# Side-chain swaps in a minibinder for ribosome-binding factor A

The target was bacterial ribosome-binding factor A.

Target sequence: MSSIRQNRIEGVIQEELATYFQRNTQEICLGAMVSVTIVRVTSDLSLARIYLSVFMGPDKQEVLKNIQVNSKKIRGEVGNRLKNMHKIPELLFYIDDSLDYAETINKLLKD

Starting minibinder sequence: MDEDTRRMARRYLSDREIEAAERAMSEHMHRALRNLLESESRRALRKVLAFLEAHAEGNEQLEWVLIVVERKLAQ

Co-folded model of the target and the binder:
Amino acid sequence: MSSIRQNRIEGVIQEELATYFQRNTQEICLGAMVSVTIVRVTSDLSLARIYLSVFMGPDKQEVLKNIQVNSKKIRGEVGNRLKNMHKIPELLFYIDDSLDYAETINKLLKD
Amino acid sequence: MDEDTRRMARRYLSDREIEAAERAMSEHMHRALRNLLESESRRALRKVLAFLEAHAEGNEQLEWVLIVVERKLAQ
């Protein structure tokens, strides 16, 4: 169970990253559509794991690598909105595979 | 997680577990969970169990679904 503080920070990060990726589609997202599906912040607020859905563009692993290479730049821009919290977590980015898993589960349930 | 899915899940998960699972899962996984909860086919559920046993380690979303399918098959 995450705290109220964790939930608030996760919501802010999710909103700011969604806006950031929408505004930086070419440079950061390499032309792909990138959605932030889940943000999980550790209880000590030192780390945020960001799960991304990537579609309509180049290979999603290439997009992920480019996002990760730019992670400090991205953190700097998100961090302006977290300034009053005095701790800005490090950002780690991952591909959210849940769509593929969900589709497999649904197919197995129909058989 | 919609209310119908939460109501069905209460047969297999505590309220605390439901909150944790809801937080861990994407919308796509919530829909898959709903379909799993609605299924009455033990054969289909065993196929899902085998898939999850092979893939769930280290994947919190799949681990929650694995817990539900195990508990459902135990009943």

All structures and binding effects described here were computed, and however reasonable they seem, none was measured.

## Round 1: E27P

The E27P swap was predicted to be neutral relative to the starting design, which remained the reference, the best design so far. At this position in binder helix 3, neither glutamate nor proline made a lasting contact with the target. Elsewhere, binder R43 lost its hydrogen bond to the backbone of target D111, at no apparent cost.

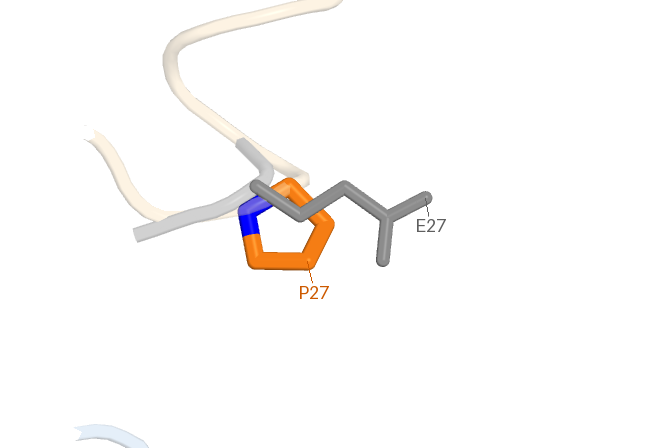
E27P is shown with the old side chain in gray and the new one in orange; target residues are blue in the close-ups, but none is near enough to appear here. Here and below, any dashes link polar atoms that lie close in one sampled model; the description keeps to bonds found in a majority of the models.

## Round 2: H55M

H55M left predicted binding essentially unchanged and was not kept. The histidine in binder helix 4 had rested against target Y101, and methionine did the same, suggesting that this contact did not require a ring or a polar group. The bond from binder R43 to target D111 again disappeared.

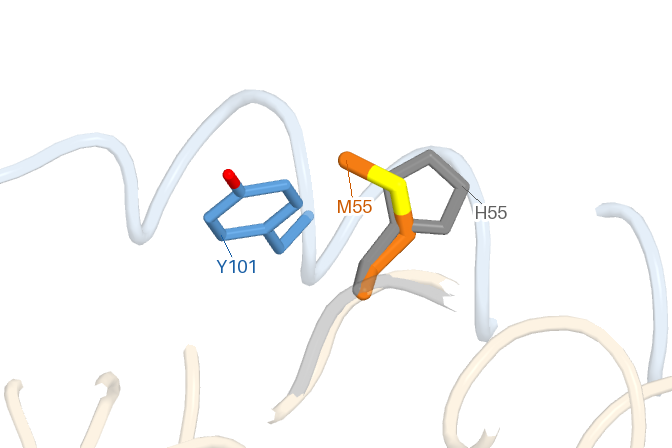
H55M is shown beside target Y101, with the old binder laid onto the new pose.

## Round 3: N59A

With N59A, the modelled interaction became neither stronger nor weaker, and the reference stood. Asparagine in this binder loop only grazed target Y101, as did alanine, so shortening the side chain had little contact to remove. Binder H55 also stopped packing against that tyrosine, with no evident penalty.

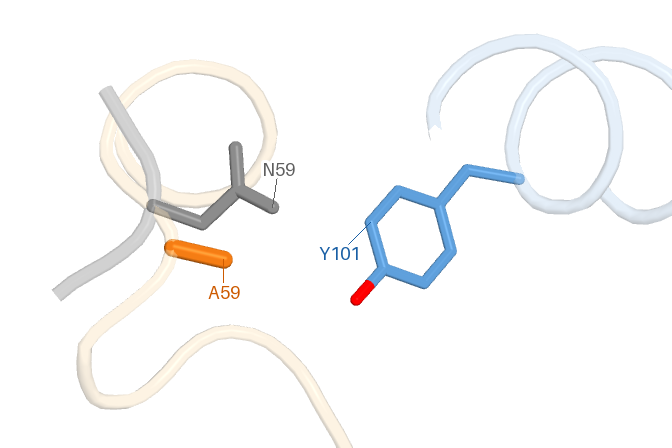
N59A is shown with target Y101.

## Round 4: R16A

R16A was predicted to have no appreciable effect and was set aside. The swap removed a positive charge from binder helix 2, where neither arginine nor alanine consistently reached the target. Binder R43 once more lost its hydrogen bond to target D111, which suggested that this bond was marginal.

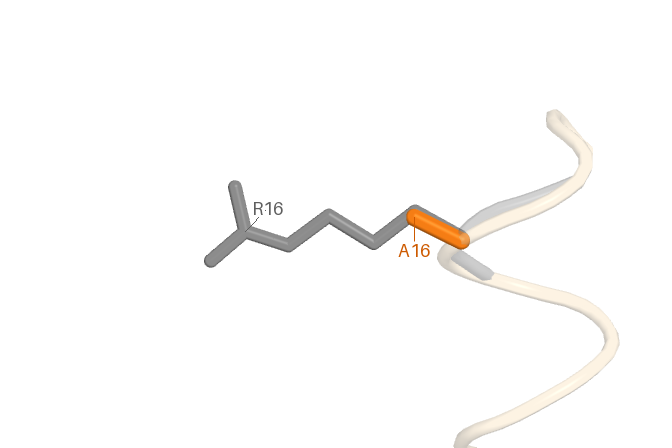
R16A is shown with the old binder laid onto the new pose and no target residue close enough to draw.

## Round 5: L52N

The prediction for L52N was neutral, so leucine stayed. Both side chains, projecting from binder helix 4, merely brushed target I105. The surrounding contacts did shift: binder L36, N59 and V65 settled against target L109, Y101 and I105, respectively, while binder R43 lost its bond to target D111 and binder H55 its contact with target Y101. These rearrangements brought no net advantage.

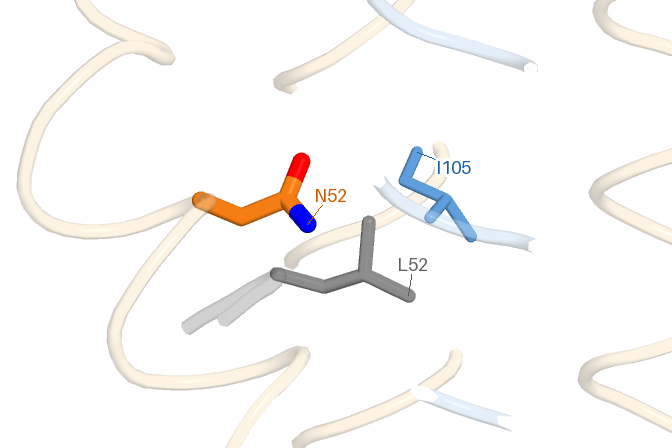
L52N is shown next to target I105.

## Round 6: R43K

R43K made little difference to predicted binding and was not carried forward. Lysine preserved the positive charge in binder helix 4, but it lost arginine's hydrogen bond to the backbone of target D111 and found no other stable partner. This direct change supported the inference that the bond was dispensable.

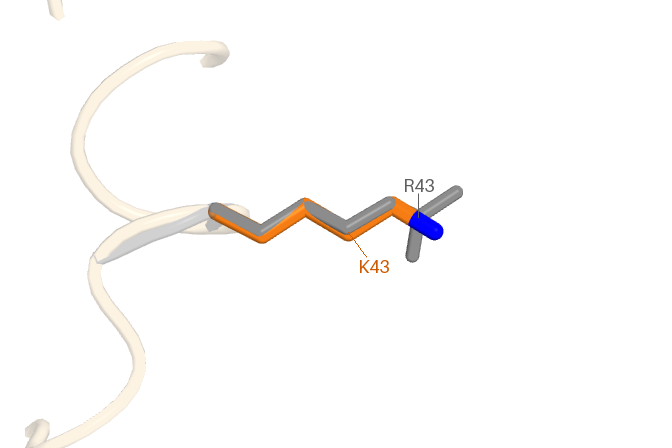
R43K is shown with the old binder superimposed on the new pose and no target residue within drawing range.

## Round 7: R23Q

R23Q was also predicted to be neutral, leaving the reference in place. From binder helix 2, arginine had lain against target S2, hydrogen-bonded to S2 and N7, and formed a salt bridge with E10. Glutamine maintained no contact with the target.

The contacts did not explain why so much could be lost without consequence. One possibility is that polar interactions, which form at the expense of interactions with water, offered little net gain here.

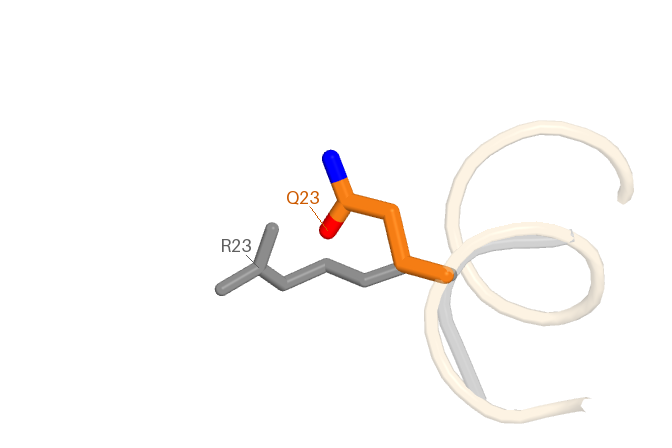
R23Q is shown with the old binder laid onto the new pose and no target residue near enough to include.

## Round 8: H28Y

H28Y was predicted to improve binding, and this variant became the reference. Histidine in binder helix 3 had contacted target L99. Tyrosine retained that contact and also reached target T37, spanning a helix and a strand of the target. Its larger aromatic side chain plausibly covered more of the nonpolar surface offered by leucine and by the methyl group of threonine.

Other adjustments may have contributed. Binder R23 came to lie against target R40 and binder K47 against target D111, while binder R43 lost its bond to the D111 backbone.

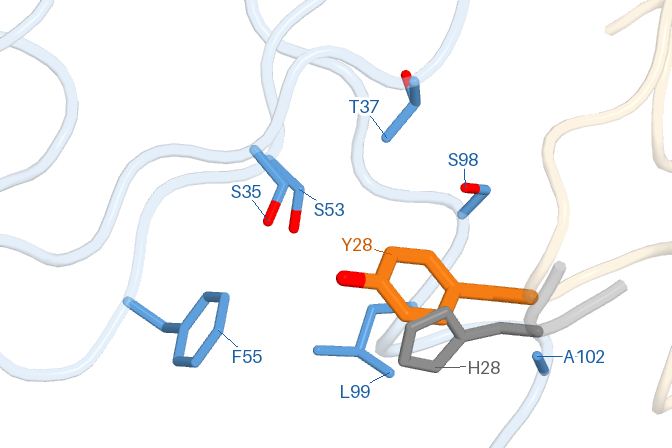
H28Y is shown among target S35, T37, S53, F55, S98, L99 and A102.

## Round 9: L45M

Added to the reference carrying H28Y, L45M was predicted to be neutral and was dropped. Leucine in binder helix 4 made only glancing contact with target L109. Methionine, though longer and more flexible, did no more, consistent with a position at the margin of the interface.

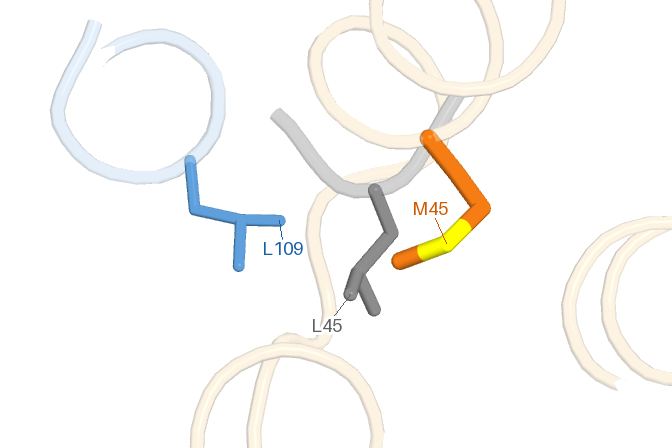
L45M is shown near target L109.

## Round 10: F51H

The modelled interaction grew stronger with F51H, which joined H28Y in the reference. Phenylalanine in binder helix 4 had lain across target Y101, T104, I105 and L108, whereas the smaller, more polar histidine kept only T104 and L108.

The gains appeared elsewhere. Binder N59 now rested against target Y101 and hydrogen-bonded to it, and binder Y28 added contact with target S98. Meanwhile, binder H55 lost contact with target Y101, and a salt bridge between binder K47 and target D111 disappeared. The smaller ring may have let the binder settle more favorably around Y101, since the contacts at position 51 alone did not account for the improvement.

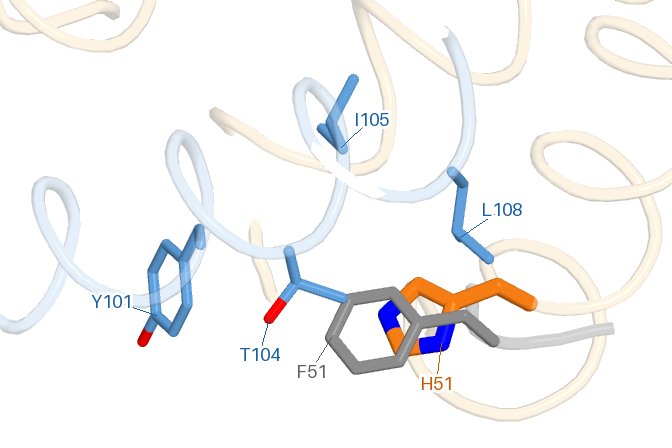
F51H is shown with target Y101, T104, I105 and L108.

## Round 11: N59M

N59M produced no clear change in predicted binding, and asparagine was retained. Methionine in the binder loop still lay against target Y101 but gave up the hydrogen bond. Either that bond contributed little, or nonpolar contact with the flexible methionine made up for its loss.

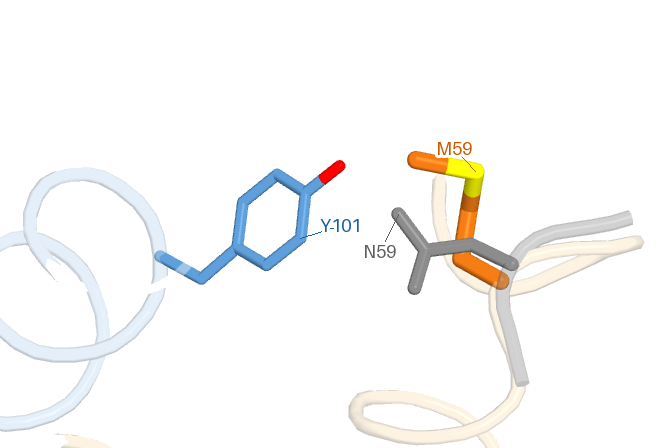
N59M is shown alongside target Y101.

## Round 12: M29R

M29R was predicted to be strongly deleterious and was rejected. Methionine in binder helix 3 had nestled against target S98, Y101 and A102. The arginine variant could not be placed reliably on the target, so its contacts could not be interpreted. A likely cause was the introduction of a long, charged side chain into a close-fitting, largely nonpolar site, where it would have to shed water without adequate compensation.

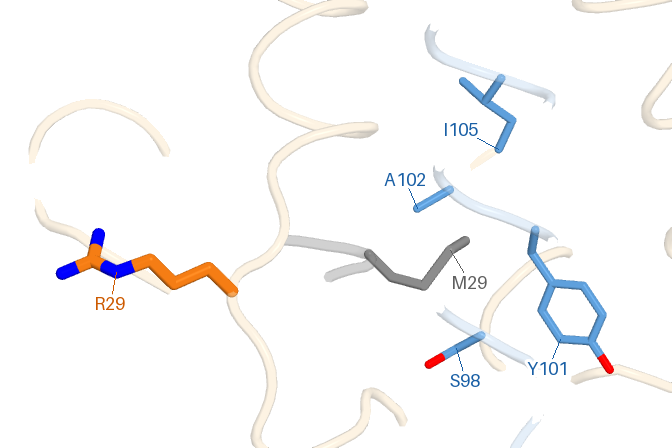
M29R is shown with target S98, Y101, A102 and I105, with the variant laid onto the earlier design's pose.

## Round 13: N59Y

With N59Y, the modelled interaction weakened, so the reference was unchanged. Tyrosine in the binder loop touched target Y101 but lacked asparagine's hydrogen bond to it. That loss was an insufficient explanation, because methionine had lost the same bond without penalty. More plausibly, the bulky, rigid ring was harder to accommodate than a small or flexible side chain.

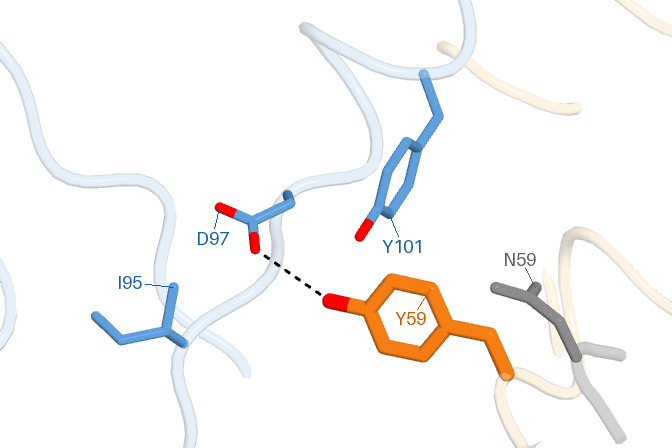
N59Y is shown with target I95, D97 and Y101.

## Round 14: M29L

M29L was neutral in the prediction and was not adopted. Leucine preserved methionine's contacts with target S98, Y101 and A102, and binder K47 regained its salt bridge to target D111. Taken with M29R, this suggested that the site called for a hydrophobic side chain of moderate size, without a specific need for methionine.

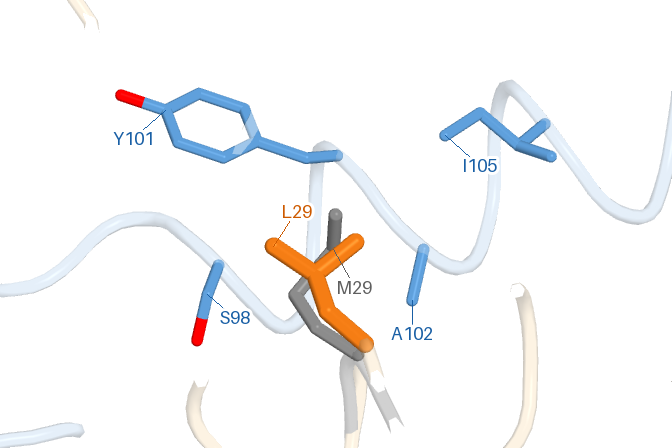
M29L is shown beside target S98, Y101, A102 and I105.

## Round 15: R23N

R23N was predicted to impair binding, and arginine stayed. The binder lost its hydrogen bond to target N7 and its salt bridge to target E10, and residue 23 instead made a backbone hydrogen bond with target R40. The salt bridge from binder K47 to target D111 returned but did not rescue the variant.

Glutamine had given up arginine's contacts without penalty in round 7, so their loss could not be the whole explanation. Asparagine is shorter and less favorable in helices than glutamine, which may have mattered. The reference had also acquired H28Y and F51H in between, so the two swaps were not strictly comparable.

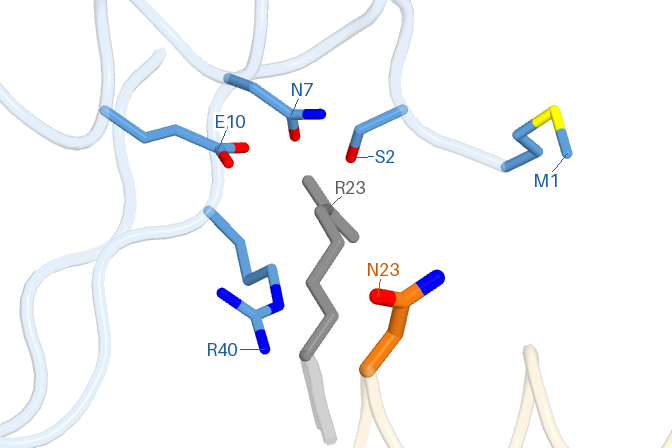
R23N is shown with target M1, S2, N7, E10 and R40.

## Round 16: L36I

Predicted binding held level with L36I, which was not kept. Leucine in binder helix 3 had scarcely reached target L109, whereas isoleucine made firm contact with both I105 and L109. The branched hydrocarbon suited those nonpolar neighbors, and the contacts did not reveal why the added packing brought no gain.

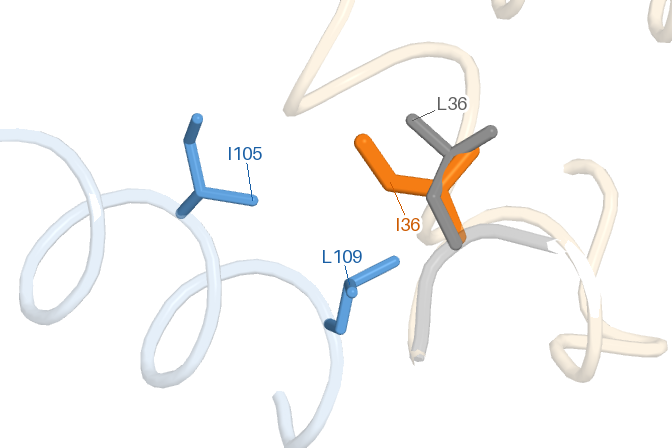
L36I is shown next to target I105 and L109.

## Round 17: E27P

Made in the reference carrying H28Y and F51H, E27P was predicted to be beneficial and was kept. Glutamate had lacked a persistent target contact, but proline now sat against target T37, and the adjacent binder Y28 extended its contacts to target S53.

The same swap had been neutral in round 1, when proline found no partner. The intervening swaps may have positioned the start of binder helix 3 so that the compact, nonpolar ring could meet the target strand. Proline is often well tolerated at the beginning of a helix and might also have steadied Y28. Whether its benefit depended on H28Y, F51H or both was not isolated.

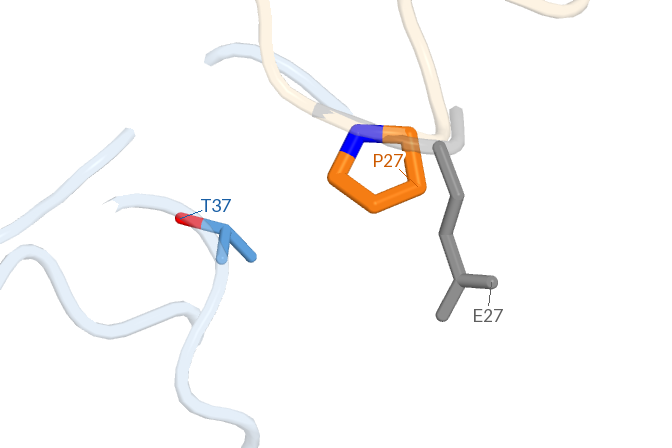
E27P is shown with target T37.

## The design combining E27P, H28Y and F51H

The best design overall carried E27P, H28Y and F51H. Its modelled interaction was much stronger than that of the starting design, and its interface was predicted with confidence.

Final sequence: MDEDTRRMARRYLSDREIEAAERAMSPYMHRALRNLLESESRRALRKVLAHLEAHAEGNEQLEWVLIVVERKLAQ

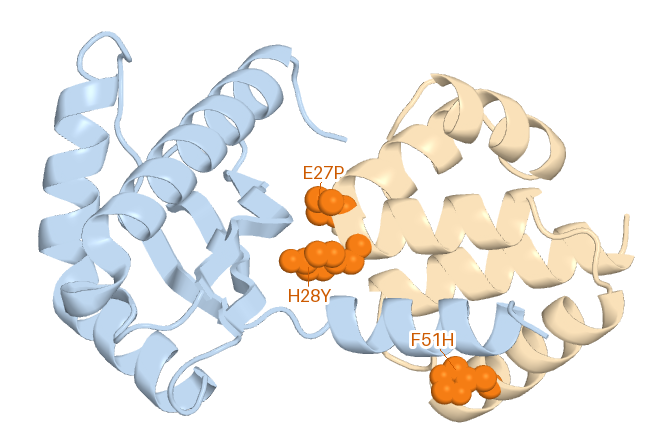
The whole final complex is shown with the target in pale blue, the binder in pale orange, and the side chains changed by E27P, H28Y and F51H as orange spheres.

## What the predictions favored

The predictions favored a largely nonpolar binder surface along the target helix running from S98 to L109. Binder M29 covered target S98, Y101 and A102, and this position accepted methionine or leucine. Binder A32, A44, V48 and L62 extended the nonpolar surface, while binder S26, N35 and Q61 hydrogen-bonded to target S98, N106 and D96, respectively. These supporting positions were never varied, so their preferences remained unknown.

The favored design also reached the neighboring target strands, with tyrosine at binder position 28 linking target T37 and S53 to S98 and L99. Proline at binder position 27 helped once Y28 and H51 were present. At binder position 51, facing target T104 and L108, histidine was preferred to phenylalanine despite touching less of the target. Binder position 59 accepted a small or flexible side chain beside target Y101. Arginine at binder position 23 complemented target N7 and E10, although glutamine was tolerated in the starting design.

The swaps to avoid, according to the predictions, were tyrosine at binder position 59, asparagine at position 23 and, above all, arginine in place of the hydrophobic side chain at position 29.